Editing a minibinder against an archaeal Roadblock/LAMTOR2 domain-containing protein

Target sequence: MEQRVLDGLLATEGVLQVALLDRDGLVTCTAPRHDDTVERLGQAVGPLDASKQSRITLHGEHGCVMAQSLKGGRVLILKCETGVNLGRIRGDFDQAIAAFDAAVL

Starting binder: GKEELEKFEIFYRTLVDEDVDDEELEQIVGEPKIPESDRDFVFDAIKLAVKIFRKNEDEYSSLTIETPEGNIEVETREKGDEIELFLYRFEQ

The predicted pose of the binder on its target:
Amino acid sequence: MEQRVLDGLLATEGVLQVALLDRDGLVTCTAPRHDDTVERLGQAVGPLDASKQSRITLHGEHGCVMAQSLKGGRVLILKCETGVNLGRIRGDFDQAIAAFDAAVL
Amino acid sequence: GKEELEKFEIFYRTLVDEDVDDEELEQIVGEPKIPESDRDFVFDAIKLAVKIFRKNEDEYSSLTIETPEGNIEVETREKGDEIELFLYRFEQ
């Protein structure tokens, strides 16, 4: 189930990488599979307060990274290109968050 | 939107091999009227931003922290081993 949710996010145009991190910041699932580049971003995201379900978005010249804490202390992280439809990407990101959160309680 | 972006310059120097000084961040977070209930999240997000910007050298230049009570934007510039942070708060 988790891999299918990540694969669905990856299919959104402009999405380059997605990852699910445990509460310790370790990558447990990725799309594409076996992608090490998001691991460095995940190492620092673990402190995010899952109870607030707040989001951070990093903006850069060559892309964006979106990260949000899930219920249960995991983190969903997504990297995408610049010049993409961020509204669609955010919508699909929200749907993935809802799917993971519904599986918890 | 309706609300003007309140920009302030808070220069915060940090070295690549040092952790962010919690006391200095406490002063920054307090100044821009960030609700106390959001301080720890903003604090952790700024620490994350510094770690990511250091490791990715010019890859990312800003961070938006979305909170229930508004957004905080952190703009960064790298100067050798230092990162400058400019923080401002706005509501959507």
């Amino acid at each position: 189930m988790e891999q299918r949710v990540l694969d669905g996010l990856l299919a959104t145009e402009g999405v380059l990488q997605v990852a699910l991190l445990d509460r310790d910041g370790l990558v447990t699932c990725t799309a594409p599979r076996h992608d090490d580049t998001v691991e460095r971003l995940g190492q620092a995201v673990g402190p995010l307060d899952a109870s607030k379900q707040s989001r951070i978005t990093l903006h850069g010249e060559h892309g964006c990274v979106m990260a949000q804490s899930l219920k249960g202390g995991r983190v969903l992280i997504l990297k995408c290109e610049t010049g993409v439809n961020l509204g669609r990407i955010r919508g699909d990101f929200d749907q993935a968050i809802a799917a993971f959160d519904a599986a918890v309680l | 939107g309706k609300e003007e972006l309140e920009k302030f310059e808070i220069f915060y120097r940090t070295l690549v091999d040092e952790d962010v000084d919690d006391e200095e961040l406490e002063q920054i977070v307090g100044e821009p009227k960030i609700p106390e209930s959001d301080r720890d999240f903003v604090f952790d997000a700024i620490k994350l931003a510094v770690k990511i910007f250091r490791k990715n050298e010019d890859e990312y230049s800003s961070l938006t922290i979305e909170t229930p009570e508004g957004n905080i934007e952190v703009e960064t510039r790298e100067k050798g081993d230092e990162i400058e942070l400019f923080l401002y708060r706005f509501e959507q």

Nothing here was measured: all structures and outcomes are computed predictions.

Round 1. N56P+E59D+E66F is predicted to lose much affinity against the reference, the best design so far, which for now is the starting binder. Originally, binder Asn56 in helix 2 grazes target Leu41, loop residue Glu59 grazes target Gly60 and Glu61, and Glu66 in strand 2 pairs its backbone with target Arg55. The variant cannot be placed reliably, perhaps because proline disrupts the helix.

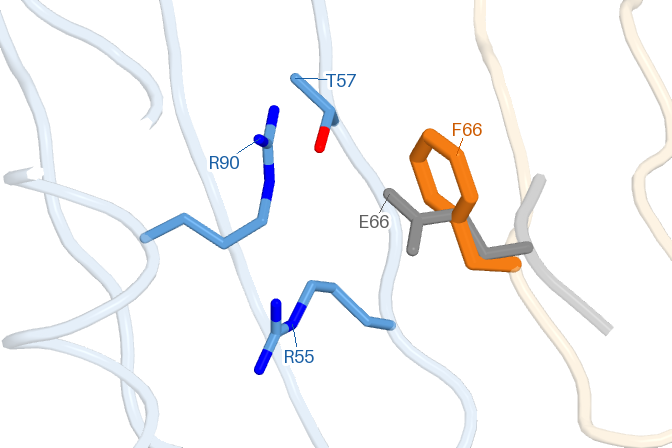
E66F near target Arg55, Thr57 and Arg90, with the old side chain gray, the new one orange and target residues blue. Dashes in these pictures mark polar contacts in a single prediction; the text follows the consensus of the predictions, so the two can differ.

Round 2. The predicted binding outcome for Y60F+S62A is a gain. Binder loop residue 60 sheds its hydroxyl but still rests against target Leu58, His59 and Val65, a largely nonpolar patch that plausibly suits phenylalanine. In strand 2, Ala62 keeps serine's backbone hydrogen bonding to target His59 and adds packing against it. Both edits enter the reference.

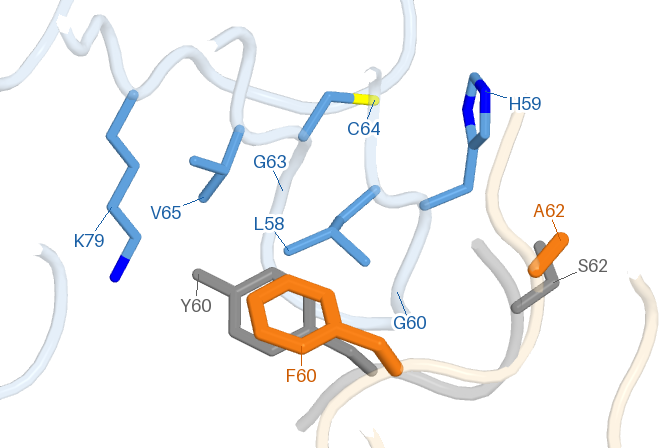
Y60F and S62A with target Leu58, His59 and Val65 among the surrounding residues.

Round 3. With A62Q+I65D, the complex is expected to be far less stable. In the reference, binder Ala62 and Ile65 lie against target His59 and Ile56, respectively; the variant has no trustworthy placement. Putting a charged aspartate against a hydrophobic side chain is a likely cost.

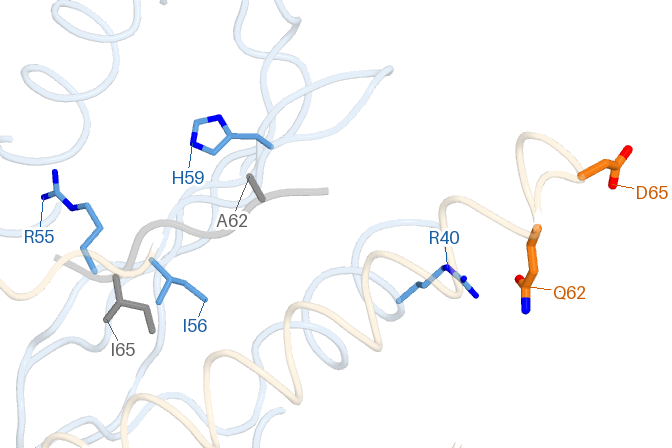
A62Q and I65D laid onto the earlier design's pose, near target Arg55, Ile56 and His59.

Round 4. F41L+E59R+L63P is predicted to lose much affinity. Binder Phe41 in helix 2 had brushed target Lys52, Glu59 had sat near target Arg40, and Leu63 in strand 2 had covered target Ile56 and Leu58. No dependable complex emerges. Proline may break the strand, and the new arginine may repel target Arg40.

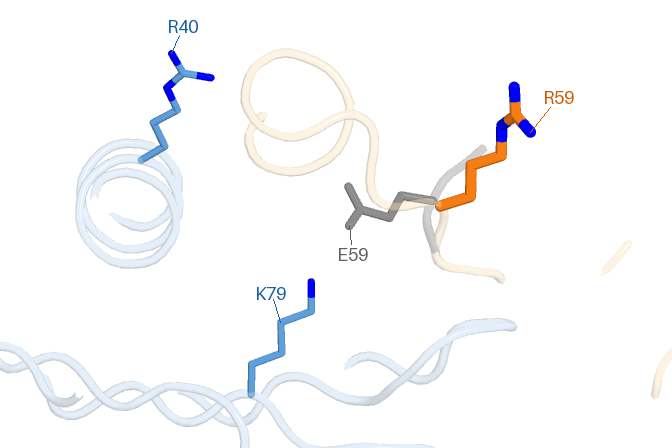
E59R with target Arg40 and Lys79.

Round 5. For K55A+S61D+T64I, predicted binding is a wash, so the reference stays. Binder Asp61 and Ile64 preserve the backbone bonds to target His59 and Thr57, which need no particular side chain. In helix 2, Ala55 keeps only lysine's faint contact with target Arg40, giving up those with Gln43 and Ala44. Binder Ala62 stops packing against target His59.

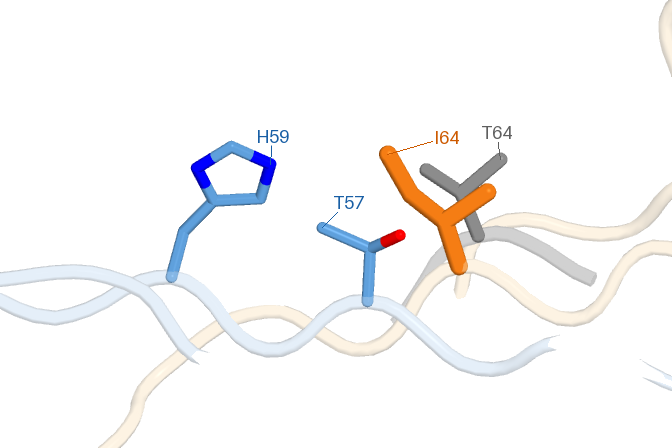
T64I beside target Thr57 and His59.

Round 6. Given N56E+T64L+E66W, the modelled complex is far less stable and its arrangement uncertain. In the reference, binder Asn56 skims target Ala44, Thr64 pairs with target Thr57, and Glu66 both lies along target Arg55 and forms a salt bridge with target Arg90. Tryptophan cannot supply that negative charge, which may contribute.

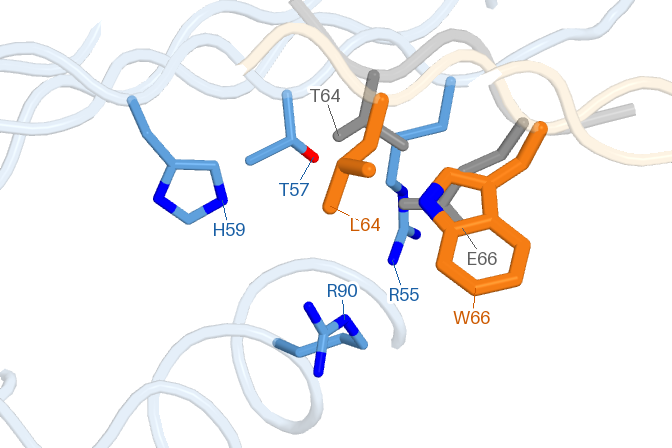
E66W and T64L with target Arg55, Thr57, His59 and Arg90.

Round 7. S61P+L63I is expected to lose affinity. Binder Pro61, lacking an amide hydrogen, trades backbone bonding to target His59 for packing against Leu58 and His59. Ile63 retains target Leu58 but misses Ile56. The binder shifts: its helix 2 gains contacts with target Ala44, Ser54 and Ile56, while its Ile52 and Phe60 leave target Leu58.

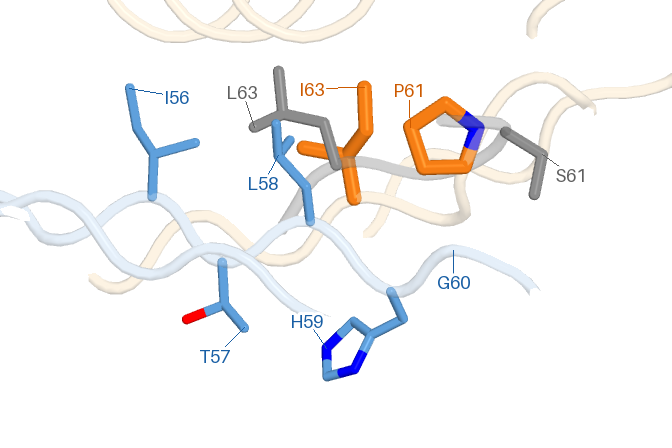
L63I and S61P along target Ile56 through Gly60.

Round 8. The computed binding outcome for F41D+F60Y+E66I is a loss. Binder Asp41 drops the faint contact with target Lys52, and Tyr60 touches the same residues as phenylalanine. Ile66 stays against target Arg55 but forfeits the salt bridge to Arg90, a plausible cost. Packing between binder Ala62 and target His59 also disappears.

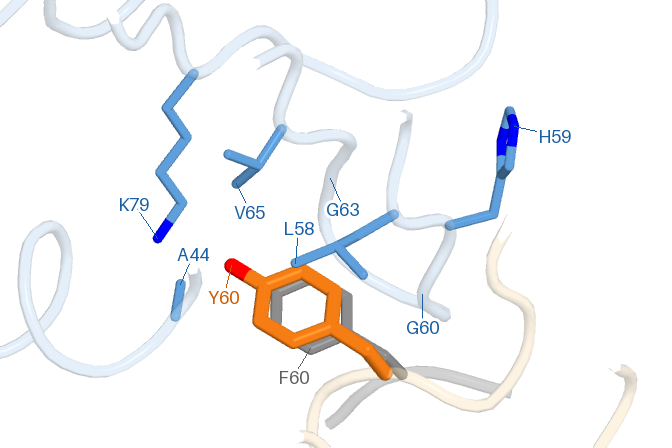
F60Y with neighbors including target Leu58, His59 and Val65.

Round 9. F41L+E59M is predicted to make the complex less stable. Binder Leu41 no longer reaches target Lys52. Met59, like glutamate, only skims target Arg40, Gly60 and Glu61, now with Thr37 too, while binder Asn56 gains a hydrogen bond to target Arg40. These small changes leave the loss unexplained.

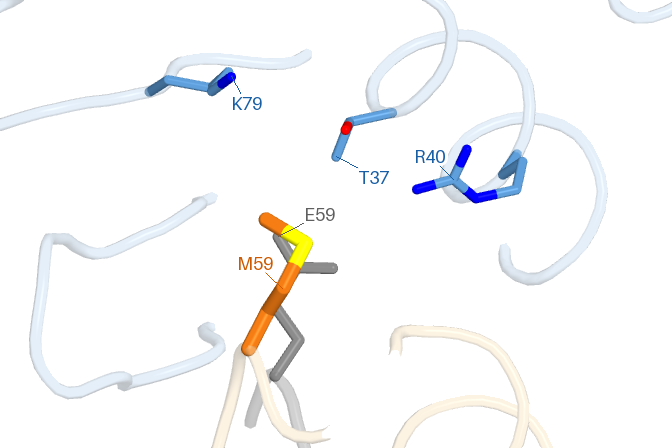
E59M near target Thr37, Arg40 and Lys79.

Round 10. R39V+L63M is expected to lose affinity. Binder position 39, in helix 2, has no lasting target contact either way, and Met63 covers target Ile56 and Leu58 as leucine does. Elsewhere, binder Asp44 loses its salt bridge to target Lys52. Flexible methionine may fit less snugly, but the contacts do not show this.

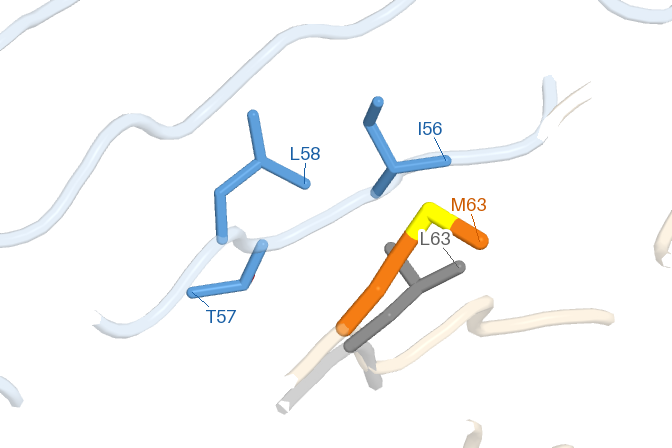
L63M beside target Ile56, Thr57 and Leu58.

Round 11. For T14P+K55G+E91K, the predicted binding outcome is a loss. Binder positions 14 and 91, in strands 1 and 4, stay off the interface, and Gly55 gives up lysine's light contacts. Binder Lys51 gains packing with target Ala44, but the Asp44 salt bridge and Ala62 packing vanish. Proline in a strand and glycine in a helix may weaken the fold.

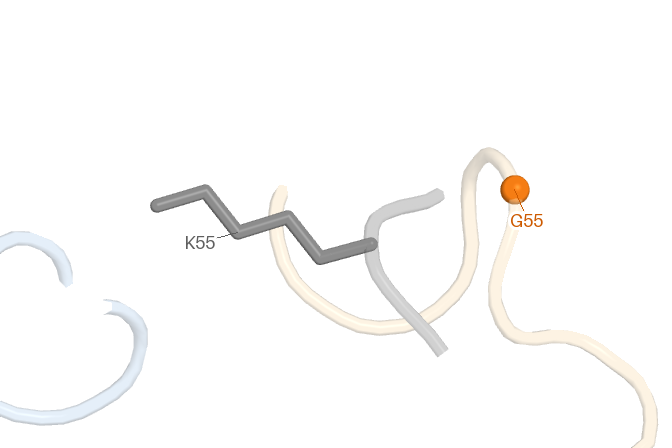
K55G, with the old binder laid onto the new pose and no target residue close enough to draw.

Round 12. With I52W+N56Y+T64Q, the modelled complex is less stable. In helix 2, binder Trp52 extends isoleucine's contact with target Leu58 to Leu41 and Ala44, while Tyr56 grazes target Arg40 instead of Ala44. Gln64 adds a hydrogen bond and packing with target His59, but binder Asp44 loses its salt bridge. Added contacts evidently need not mean a better fit.

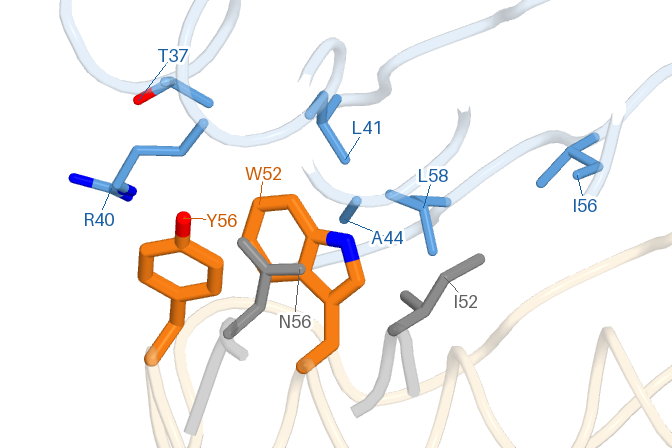
I52W and N56Y near target Arg40, Leu41, Ala44 and Leu58.

Round 13. N56L+T64I+Y88R is predicted to gain affinity, and all three edits join the reference. Where asparagine only skimmed target Ala44, binder Leu56 settles against target Arg40 and Leu41. Ile64 keeps its backbone pairing with target Thr57 and packs against His59, which binder Ala62 ceases to do. Position 88, in strand 4, remains off the interface. Binder Ile52 now reaches target Val45, and Lys55 engages target Gln43 and Ala44. Closer helix packing may explain the gain, though no edit is isolated.

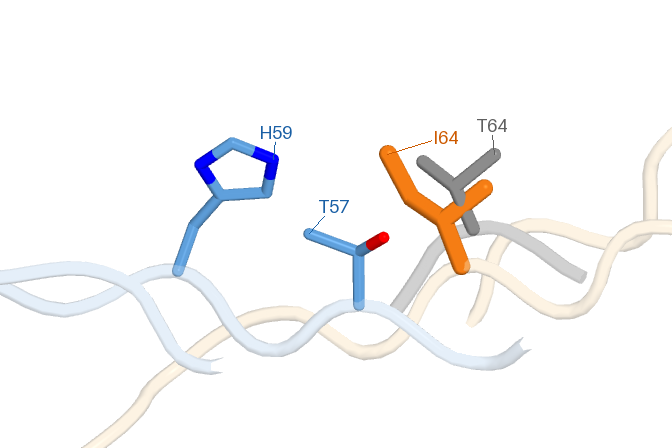
T64I with target Thr57 and His59.

Round 14. The expected binding outcome for K55P+S61T+E66Q is a large loss. Binder Pro55 abandons target Arg40, Gln43 and Ala44, probably distorting the helix, while Thr61 keeps its backbone bonding. Neutral Gln66 holds target Arg55 but loses the Arg90 salt bridge and backbone bonding to Ser54. The reference's salt bridge from binder Glu59 to target Arg40 also breaks.

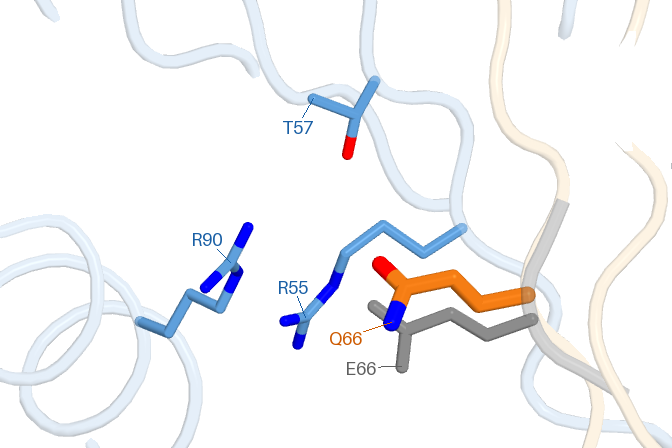
E66Q near target Arg55, Thr57 and Arg90.

Round 15. L56I+A62S+I65M is predicted to leave the complex far less stable. Binder Ile56 and Ser62 preserve their predecessors' contacts. Met65, however, merely brushes target Arg55, whereas isoleucine nestled against Gln53 and Ile56, suggesting that shape matters here. Binder Leu48, Glu59 and Ile64 also lose their hold on target Val45, Arg40 and His59, respectively.

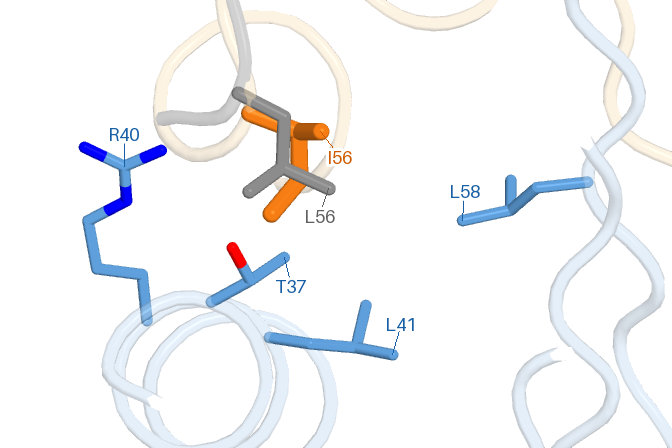
L56I with target Thr37, Arg40, Leu41 and Leu58.

Round 16. A45S+I65V is expected to lose much affinity. Binder position 45, in helix 2, makes no lasting target contact with either residue. Val65, just one carbon smaller than isoleucine, leaves target Gln53 and Ile56 and only grazes Arg55, again pointing to shape. Binder Thr67 gains contact with target Ser54, but Leu48 leaves target Val45.

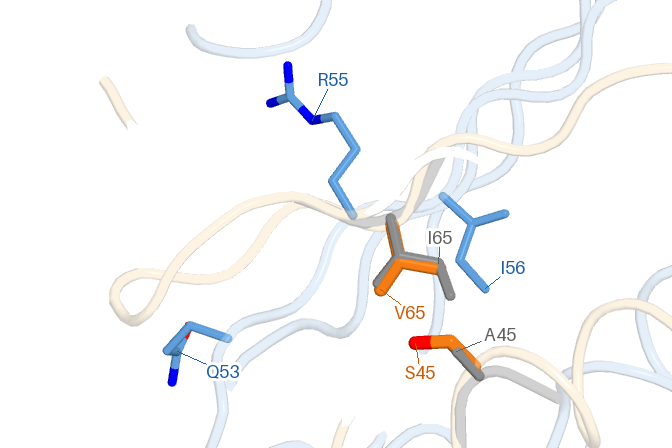
I65V and A45S near target Gln53, Arg55 and Ile56.

Round 17. For S61Q+A62S+L63I, the computed binding outcome is a loss. Binder Gln61 and Ser62 remain paired with target His59, and Gln61 adds a hydrogen bond to the backbone of target Glu61. Ile63 again misses target Ile56, as now does binder Ile65, which may outweigh that bond. The Leu48 packing and Glu66 salt bridge on the binder are lost too.

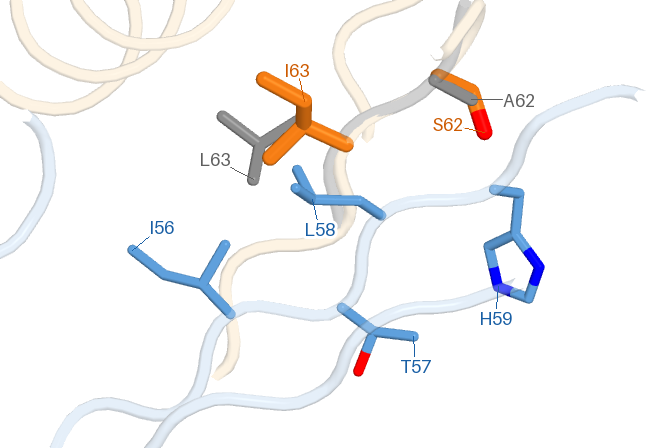
L63I and A62S along target Ile56 through His59.

Round 18. With F41W+E59Q, the modelled complex is far less stable. Binder Trp41 loses the slight touch on target Lys52, and uncharged Gln59 only skims target Arg40, where glutamate formed a salt bridge. Binder Leu48, Lys55 and Ile65 also lose contacts with target Val45, Arg40 and Gln53, respectively.

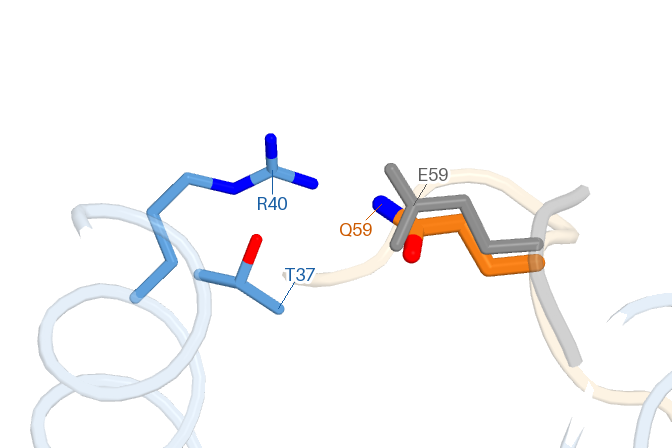
E59Q beside target Thr37 and Arg40.

Round 19. F41W+T67S is predicted to lose affinity. Binder Trp41 again misses target Lys52, while Ser67 in strand 2 picks up a faint contact with target Ser54. Binder Leu48 and Ile65 slip as before, and Lys55 loses its hydrogen bond to target Gln43. The recurrence suggests that tryptophan disturbs the fit indirectly.

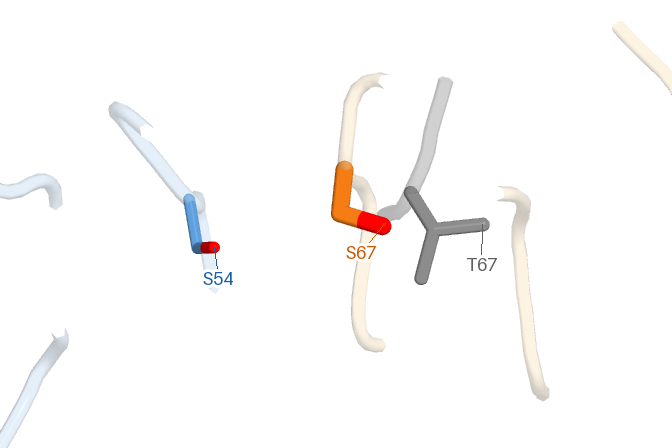
T67S next to target Ser54.

The best design carries Y60F+S62A+N56L+T64I+Y88R and is predicted to bind far better than the starting binder, with a confidently modelled interface.

Final binder: GKEELEKFEIFYRTLVDEDVDDEELEQIVGEPKIPESDRDFVFDAIKLAVKIFRKLEDEFSALIIETPEGNIEVETREKGDEIELFLRRFEQ

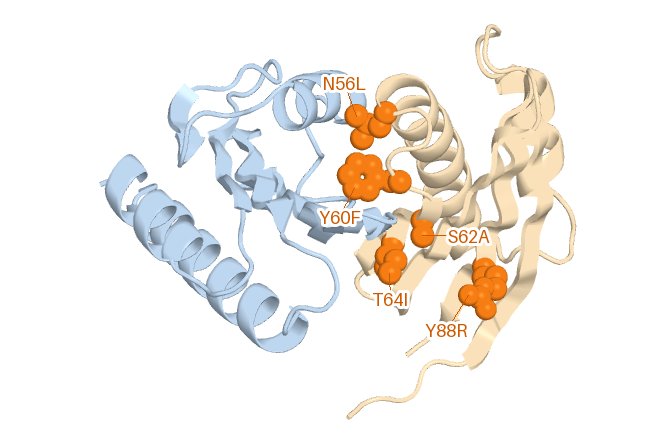
The final complex, with the target pale blue, the binder pale orange and side chains that differ from the start as orange spheres.

The predictions favor a binder strand, residues 61 to 66, that pairs with the target's strand from Ser54 to His59. Binder positions 61, 62 and 64 keep their backbone bonds with several side chains, and the best design has Ser, Ala and Ile there. The hydrophobic positions look more demanding: Leu63 covers target Ile56 and Leu58, and Ile65 meets target Gln53 and Ile56. Even similar replacements appear only in designs predicted to bind worse.

Alongside that strand, the models favor nonpolar binder residues: Leu48 and Ile52 at target Val45, Leu56 at target Arg40 and Leu41, and Phe60 at target Leu58, His59 and Val65. Binder Lys51 and Lys55 add packing and hydrogen bonds around target Gln43 and Ala44. Acidic binder residues Asp44, Glu59 and Glu66 complement target Lys52, Arg40 and Arg90, respectively.

The predictions argue against proline in the binding helix or strand, removing the acids at binder positions 59 and 66, reshaping Leu63 or Ile65, and replacing Phe41 despite its slight contact. Because every round combines edits, these preferences remain inferences.